# Editing a nanobody against a Chloroflexota DUF1858 protein

The site on this DUF1858 domain-containing protein from Chloroflexota mixes flexible methionines and a phenylalanine with lysines and glutamines. A nanobody has to cover the greasy side chains without leaving their polar neighbours buried and unpaired. All structures and outcomes here come from comparing computed models, not from measurement.

Target: MAFSINSKLGDLIANEQAKAVLEKHLPGMSTHPQLAMAKGMTLKMIAAFPQAGLSPDKLKAIDEDLQKIA

Starting nanobody: QVQLQESGGGLVQAGGSLRLSCTASGRTSSIVVSGWFRQAPGKDREFVAAINRRGDLTDNAGSVKGRFTISRDNAKNTVYLQMNSLKPEDTAVYYCAANDARFPRSDFLYEYWGQGTQVTVSS

Backbone model:
Amino acid sequence: MAFSINSKLGDLIANEQAKAVLEKHLPGMSTHPQLAMAKGMTLKMIAAFPQAGLSPDKLKAIDEDLQKIA
Amino acid sequence: QVQLQESGGGLVQAGGSLRLSCTASGRTSSIVVSGWFRQAPGKDREFVAAINRRGDLTDNAGSVKGRFTISRDNAKNTVYLQMNSLKPEDTAVYYCAANDARFPRSDFLYEYWGQGTQVTVSS
Repeated sequence: MAFSINSKLGDLIANEQAKAVLEKHLPGMSTHPQLAMAKGMTLKMIAAFPQAGLSPDKLKAIDEDLQKIA
Repeated sequence: QVQLQESGGGLVQAGGSLRLSCTASGRTSSIVVSGWFRQAPGKDREFVAAINRRGDLTDNAGSVKGRFTISRDNAKNTVYLQMNSLKPEDTAVYYCAANDARFPRSDFLYEYWGQGTQVTVSS
């Protein structure tokens, strides 16, 4: 199963390895109170919200770590 | 400072099509993401689709993928939801929503919501 910043947030948090990548870069994301409203969006779309704190560099780092998951 | 008005809801038979519109007015320049949500009676509001301001990125909930298409016309400040192959399970009040990029510390992803438009799909 391949993951990237084009993966939906819900799919990322449902996989323990992808979830760990998200928690490494965005501590608390998997328990965020707005999670239910965000699960259907890709991480790339979520990055358009300033509250997400997802700079282009952070997105790149997340994408690289996600690609390492076998 | 932003008002969202939905239109285009109504009664349609299963297998039919309907197009919803959401027109934004006010200080719309700070909107970066627009979206559609829906809420059936007795259920939580659920995500349907989202589109960015440029219109080059769209997301859809899995339950509507391939059937619903979100689009926008920036000259009209309007976002559309084209709903094809409608099922009775799509019956809900549909809400338009938009963020406001000026509020980076808000606890809410979507700052603005419309009043909702009823979509009823009969079998």

Numbering is sequential along each chain, not by antibody convention. Each candidate is made from the best design so far, the parent.

## Glu111→Phe

Relative to the parent, Glu111→Phe is predicted to bind better. The CDR3 glutamate has no steady partner, whereas the ring lies against target Met37 and Phe49, plausibly covering nonpolar surface that a carboxylate suits poorly. Among other shifts, binder Asp59 gains a salt bridge to target Lys8. This candidate becomes the parent.

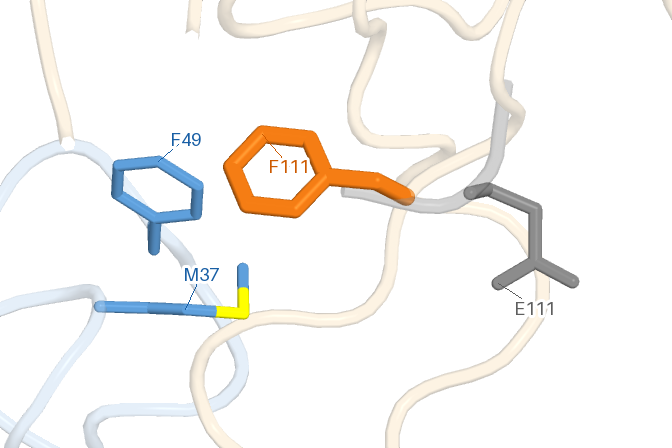
Glu111→Phe, with the old side chain gray, the new one orange, and target Met37 and Phe49 blue. In every panel, a dashed line is a polar contact in that particular model; some don't hold up in repeat predictions, and the text doesn't count them.

## Asp107→Gly

Asp107→Gly weakens the modelled association and is dropped. Both CDR3 residues only graze target Gln34 and Gln51, with glycine also near His32. Elsewhere, the bridge to target Lys8 and a contact with Pro50 disappear, so the cost may be indirect.

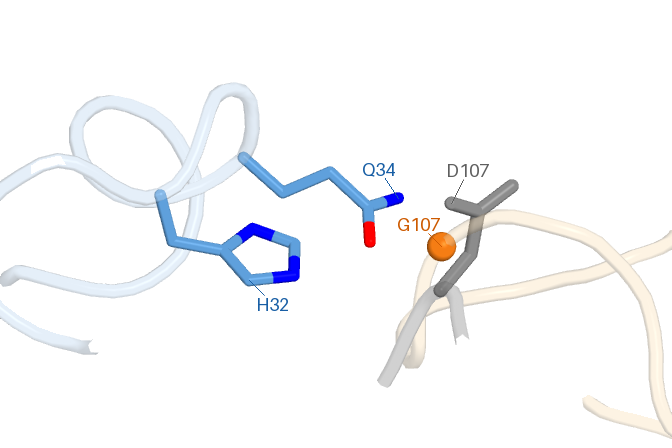
Asp107→Gly beside target His32 and Gln34.

## Thr58→Val and Phe108→Tyr

With Thr58→Val and Phe108→Tyr in place, predicted engagement is far worse than the parent's. CDR2 position 58 skims target Met45 either way. In CDR3, tyrosine keeps the phenylalanine's contacts with target Met29, His32, Gln51 and Ala52, but loses Ala38, Ile46 and a backbone hydrogen bond to Gln34. The hydroxyl may suit this largely nonpolar patch poorly, though neither edit is isolated. Both are discarded.

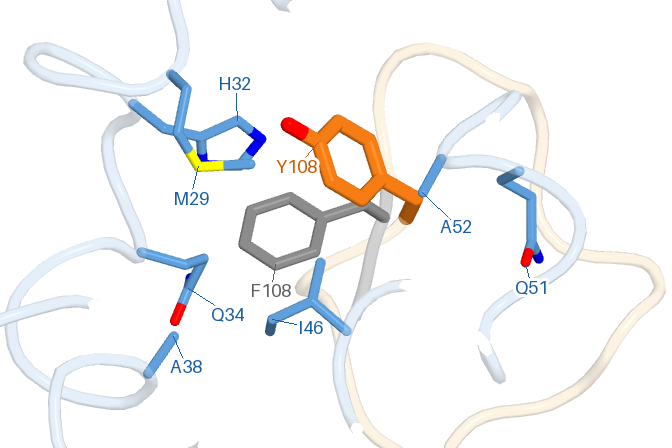
Phe108→Tyr among target Met29, His32, Gln34, Ala38, Ile46, Gln51 and Ala52.

## Phe103→Tyr

Between the parent and the Phe103→Tyr candidate, neither is clearly the better predicted binder. Both rings in this CDR3 position merely brush target Gln51, and the hydroxyl finds no target partner. The parent stays.

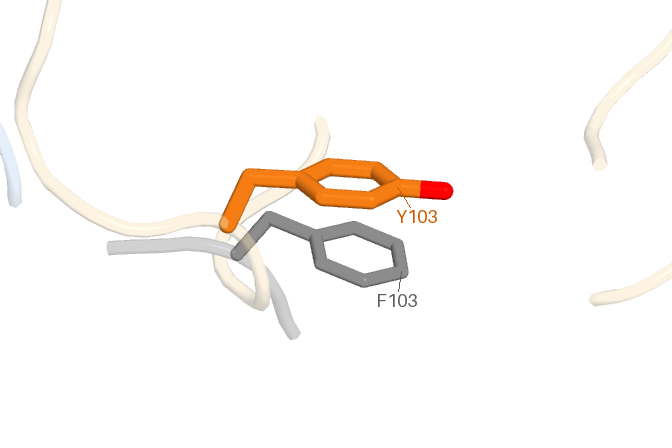
Phe103→Tyr, with no target residue close enough to draw.

## Phe108→Ile

Phe108→Ile is expected to bind about as well as the parent, which is retained. Isoleucine gives up the ring's broad packing, including target Met29 and Ile46, for glancing contact with Gln34 and Gln51. New contacts from binder Ala50 to target Met41 and binder Pro104 to target Pro50 may compensate.

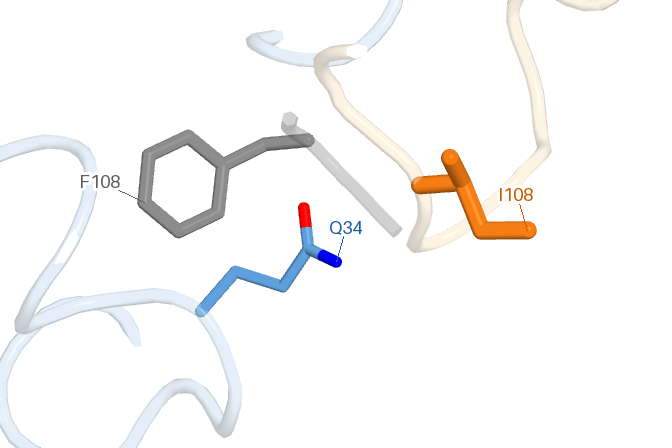
Phe108→Ile near target Gln34, with the old binder laid onto the new pose.

## Val33→Ser

Val33→Ser greatly weakens the computed association and is rejected. The CDR1 valine rests on target Ala48 and Phe49. Serine still meets Phe49 but trades packing against Ala48 for a hydrogen bond to its backbone, which apparently does not repay the lost nonpolar contact.

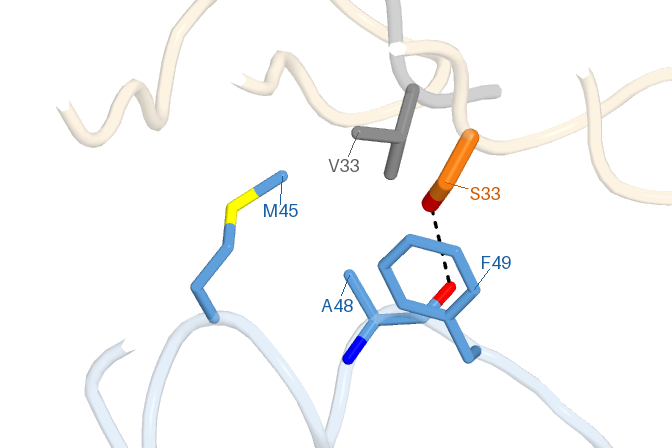
Val33→Ser beside target Met45, Ala48 and Phe49.

## Asp107→Phe

With Asp107→Phe in place, the model engages the target less well, so the parent stands. Like aspartate, the ring stays at the fringe of target Gln34 and Gln51, adding only a faint touch on His32. The contacts do not explain the decline.

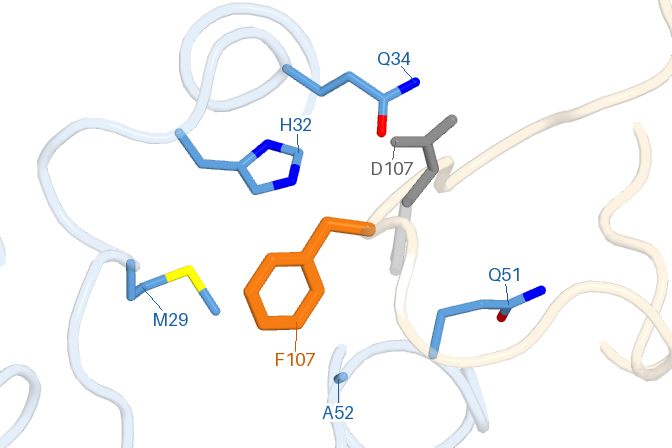
Asp107→Phe with target Met29, His32, Gln34, Gln51 and Ala52.

## Val33→Gln

Of the parent and the Val33→Gln candidate, the parent is the better predicted binder and is kept. Glutamine preserves contact with target Ala48 and Phe49 and hydrogen-bonds to the Ala48 backbone, but binder Leu57 loses target Lys44. Together with serine, this suggests that position 33 prefers a hydrocarbon even when a hydrogen bond is available.

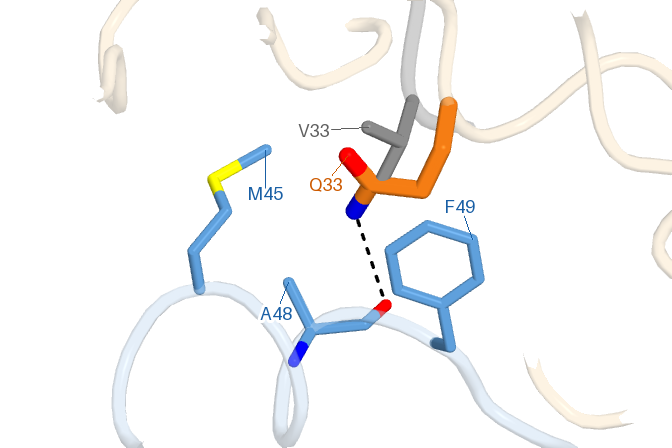
Val33→Gln beside target Met45, Ala48 and Phe49.

## Asp100→Gly

Asp100→Gly is predicted to bind far worse than the parent and is dropped. This CDR3 position loses its backbone hydrogen bond to target Gln51, and binder Phe108 and Leu109 lose theirs to target Gln34. Glycine can make the same backbone bonds, so its extra freedom may be unsettling the loop.

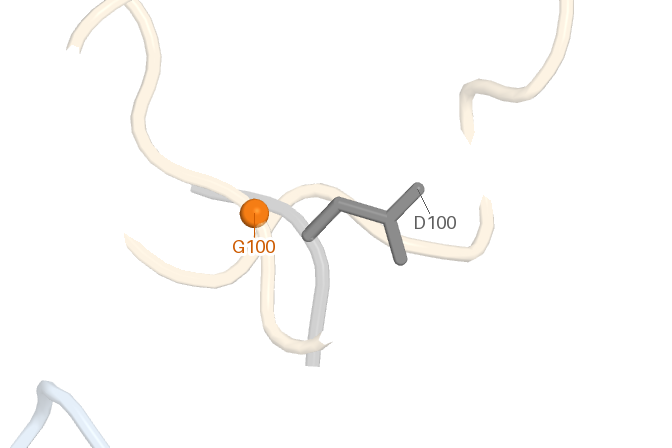
Asp100→Gly, with no target residue within drawing range.

## Leu57→Arg

Leu57→Arg sharply weakens the modelled association and is set aside. The CDR2 leucine lies against target Lys44 and Met45, while arginine offers only a hydrogen bond to the Lys44 backbone. Binder Asp59 and Asn60 also release target Lys8. Lost packing and a positive charge near lysines are both plausible causes.

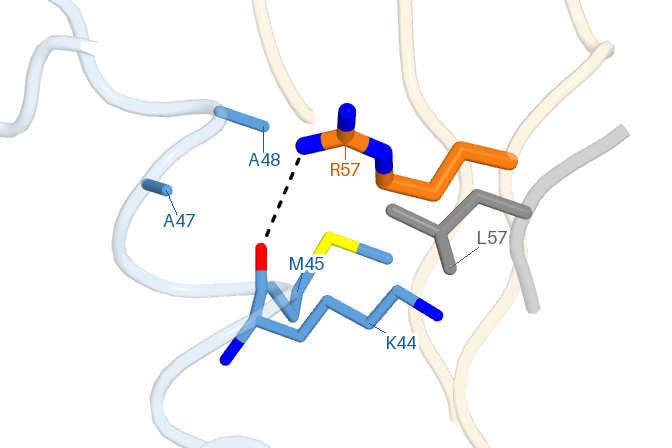
Leu57→Arg near target Lys44, Met45, Ala47 and Ala48.

## Val33→Ile and Tyr110→Glu

With Val33→Ile and Tyr110→Glu in place, predicted engagement is better than the parent's. Isoleucine, one carbon larger, keeps target Ala48 and Phe49 and also reaches Met45. In CDR3, glutamate hydrogen-bonds to target Gln34, which tyrosine only skims. Either edit could be responsible, and both pass into the new parent.

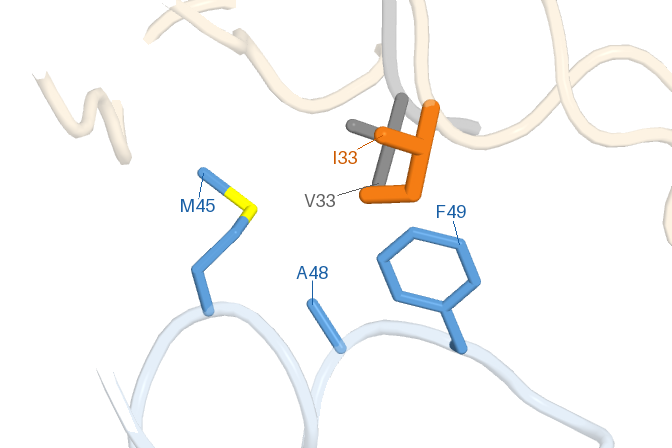
Val33→Ile beside target Met45, Ala48 and Phe49.

## Asp59→Thr

Of the parent and the Asp59→Thr candidate, the parent is by far the better predicted binder and remains. The CDR2 aspartate pairs with target Lys8, hydrogen-bonds to the side chain and backbone of Thr42, and sits against Thr42 and Met45. Threonine keeps only Met45, presumably because a short, neutral side chain cannot replace the carboxylate in this network.

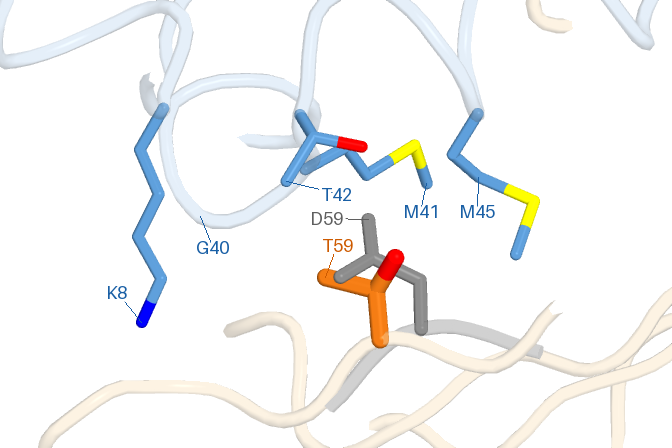
Asp59→Thr with target Lys8, Gly40, Met41, Thr42 and Met45.

## Pro104→Ser

Pro104→Ser is expected to bind better than the parent and is carried forward. Neither CDR3 residue does more than brush target Gln51. However, binder Phe103 now settles onto that glutamine and binder Asp59 onto target Met41, while binder Leu109 leaves target Ala38. Removing proline's backbone constraint may let the loop seat better.

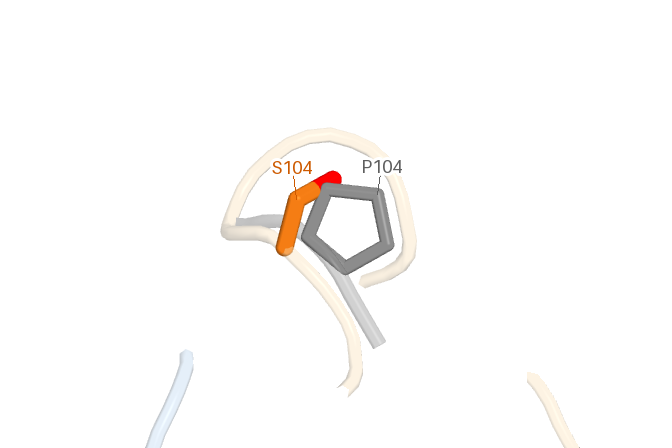
Pro104→Ser, with no target residue near enough to show.

## Ile33→Val and Phe103→His

Together, Ile33→Val and Phe103→His greatly weaken the computed association, and neither is kept. Valine here retains isoleucine's contacts with target Met45, Ala48 and Phe49, while histidine largely withdraws from target Gln51. The contacts point toward position 103, but the smaller side chain at 33 may also contribute.

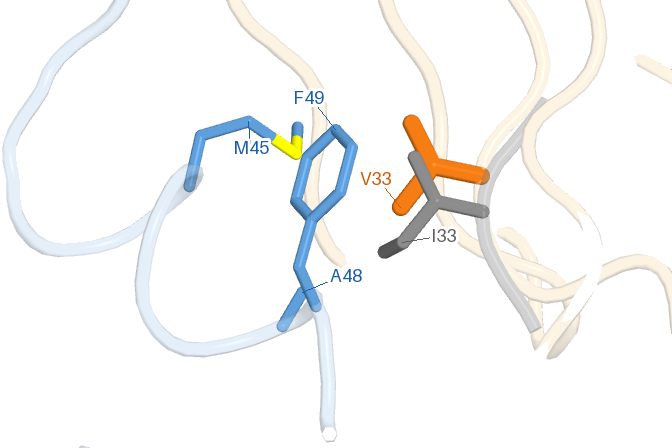
Ile33→Val beside target Met45, Ala48 and Phe49.

## Arg105→Lys

With Arg105→Lys in place, modelled engagement about matches the parent's. Both CDR3 side chains are positive and scarcely reach target Gln51, and no other contact changes. The parent keeps its arginine.

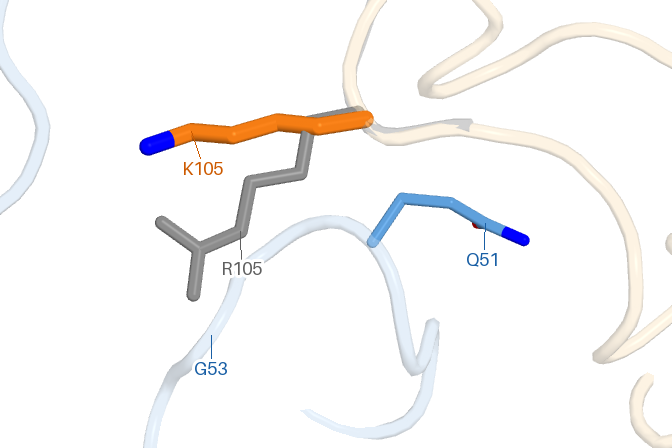
Arg105→Lys near target Gln51 and Gly53.

## Asn99→Val and Phe103→Tyr

Against the candidate carrying Asn99→Val and Phe103→Tyr, the parent is much the better predicted binder and stays. In CDR3, valine still meets target Phe49 but lacks asparagine's hydrogen bond to Gln51. Tyrosine hardly contacts that glutamine, and binder Asp100 loses its bond to it. The earlier neutral result for Phe103→Tyr casts suspicion on valine, but it comes from a parent whose ring only brushes the target, so it cannot settle the matter.

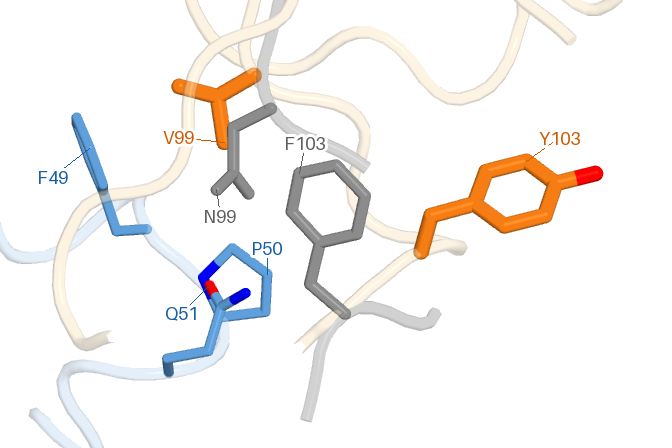
Asn99→Val and Phe103→Tyr with target Phe49, Pro50 and Gln51.

## Phe108→Gly

Phe108→Gly is predicted to bind worse than the parent and is discarded. Glycine gives up packing with target Met29, Ile46, Phe49, Gln51 and Ala52, plus a backbone hydrogen bond to His32. Since isoleucine is tolerated in an earlier parent despite similar losses, loop flexibility or missing bulk may matter more than those particular contacts.

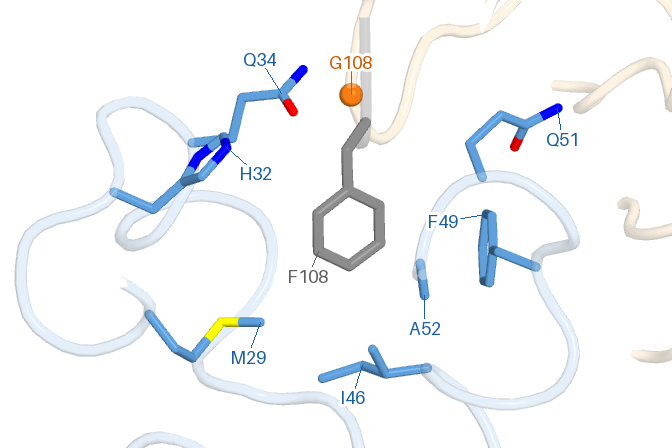
Phe108→Gly among target Met29, His32, Gln34, Ile46, Phe49, Gln51 and Ala52.

## Phe103→Leu

Phe103→Leu weakens the modelled association and is dropped. Leucine only grazes target Gln51, and binder Phe108 loses target Phe49. A flat ring may lie against the glutamine better than a branched chain can.

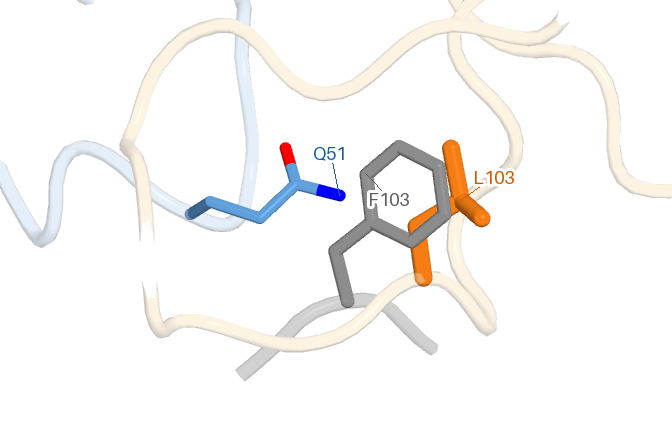
Phe103→Leu beside target Gln51.

## The resulting design

The best design carries Val33→Ile, Pro104→Ser, Tyr110→Glu and Glu111→Phe. It is predicted to bind far better than the starting nanobody, with a confidently modelled interface.

Final nanobody: QVQLQESGGGLVQAGGSLRLSCTASGRTSSIVISGWFRQAPGKDREFVAAINRRGDLTDNAGSVKGRFTISRDNAKNTVYLQMNSLKPEDTAVYYCAANDARFSRSDFLEFYWGQGTQVTVSS

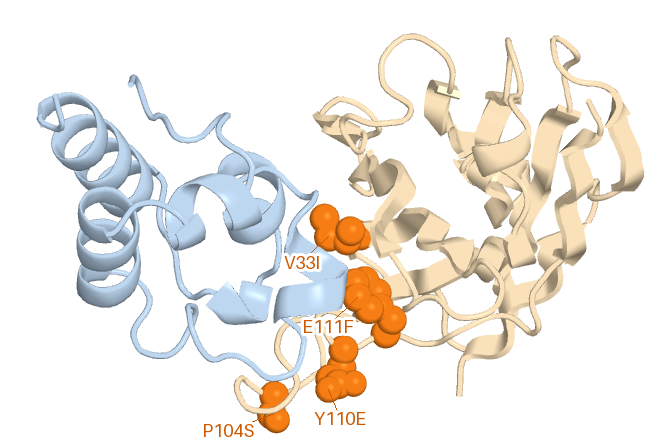
The whole final complex, with the target pale blue, the binder pale orange and the changed side chains as orange spheres.

## What this target wants

The predictions favor nonpolar cover for target Met37, Met45 and Phe49, supplied by binder Ile33, Leu57 and Phe111 alongside the unedited framework residues Phe37 and Trp113. They also favor a bulky hydrophobic residue at binder position 108 and, with serine at 104, phenylalanine at 103.

The favored polar contacts are specific: binder Asp59 with target Lys8 and Thr42, and binder Asn99 and the Asp100 backbone with target Gln51. Binder Glu110 bonds to target Gln34, though neither it nor Asn99 is tested alone.

In the binder, the models argue against polar side chains at 33, arginine at 57, threonine at 59, glycine at 100, 107 or 108, and phenylalanine at 107. A new hydrogen bond need not repay lost packing, and CDR3 positions with little target contact can still matter, probably by shaping the loop.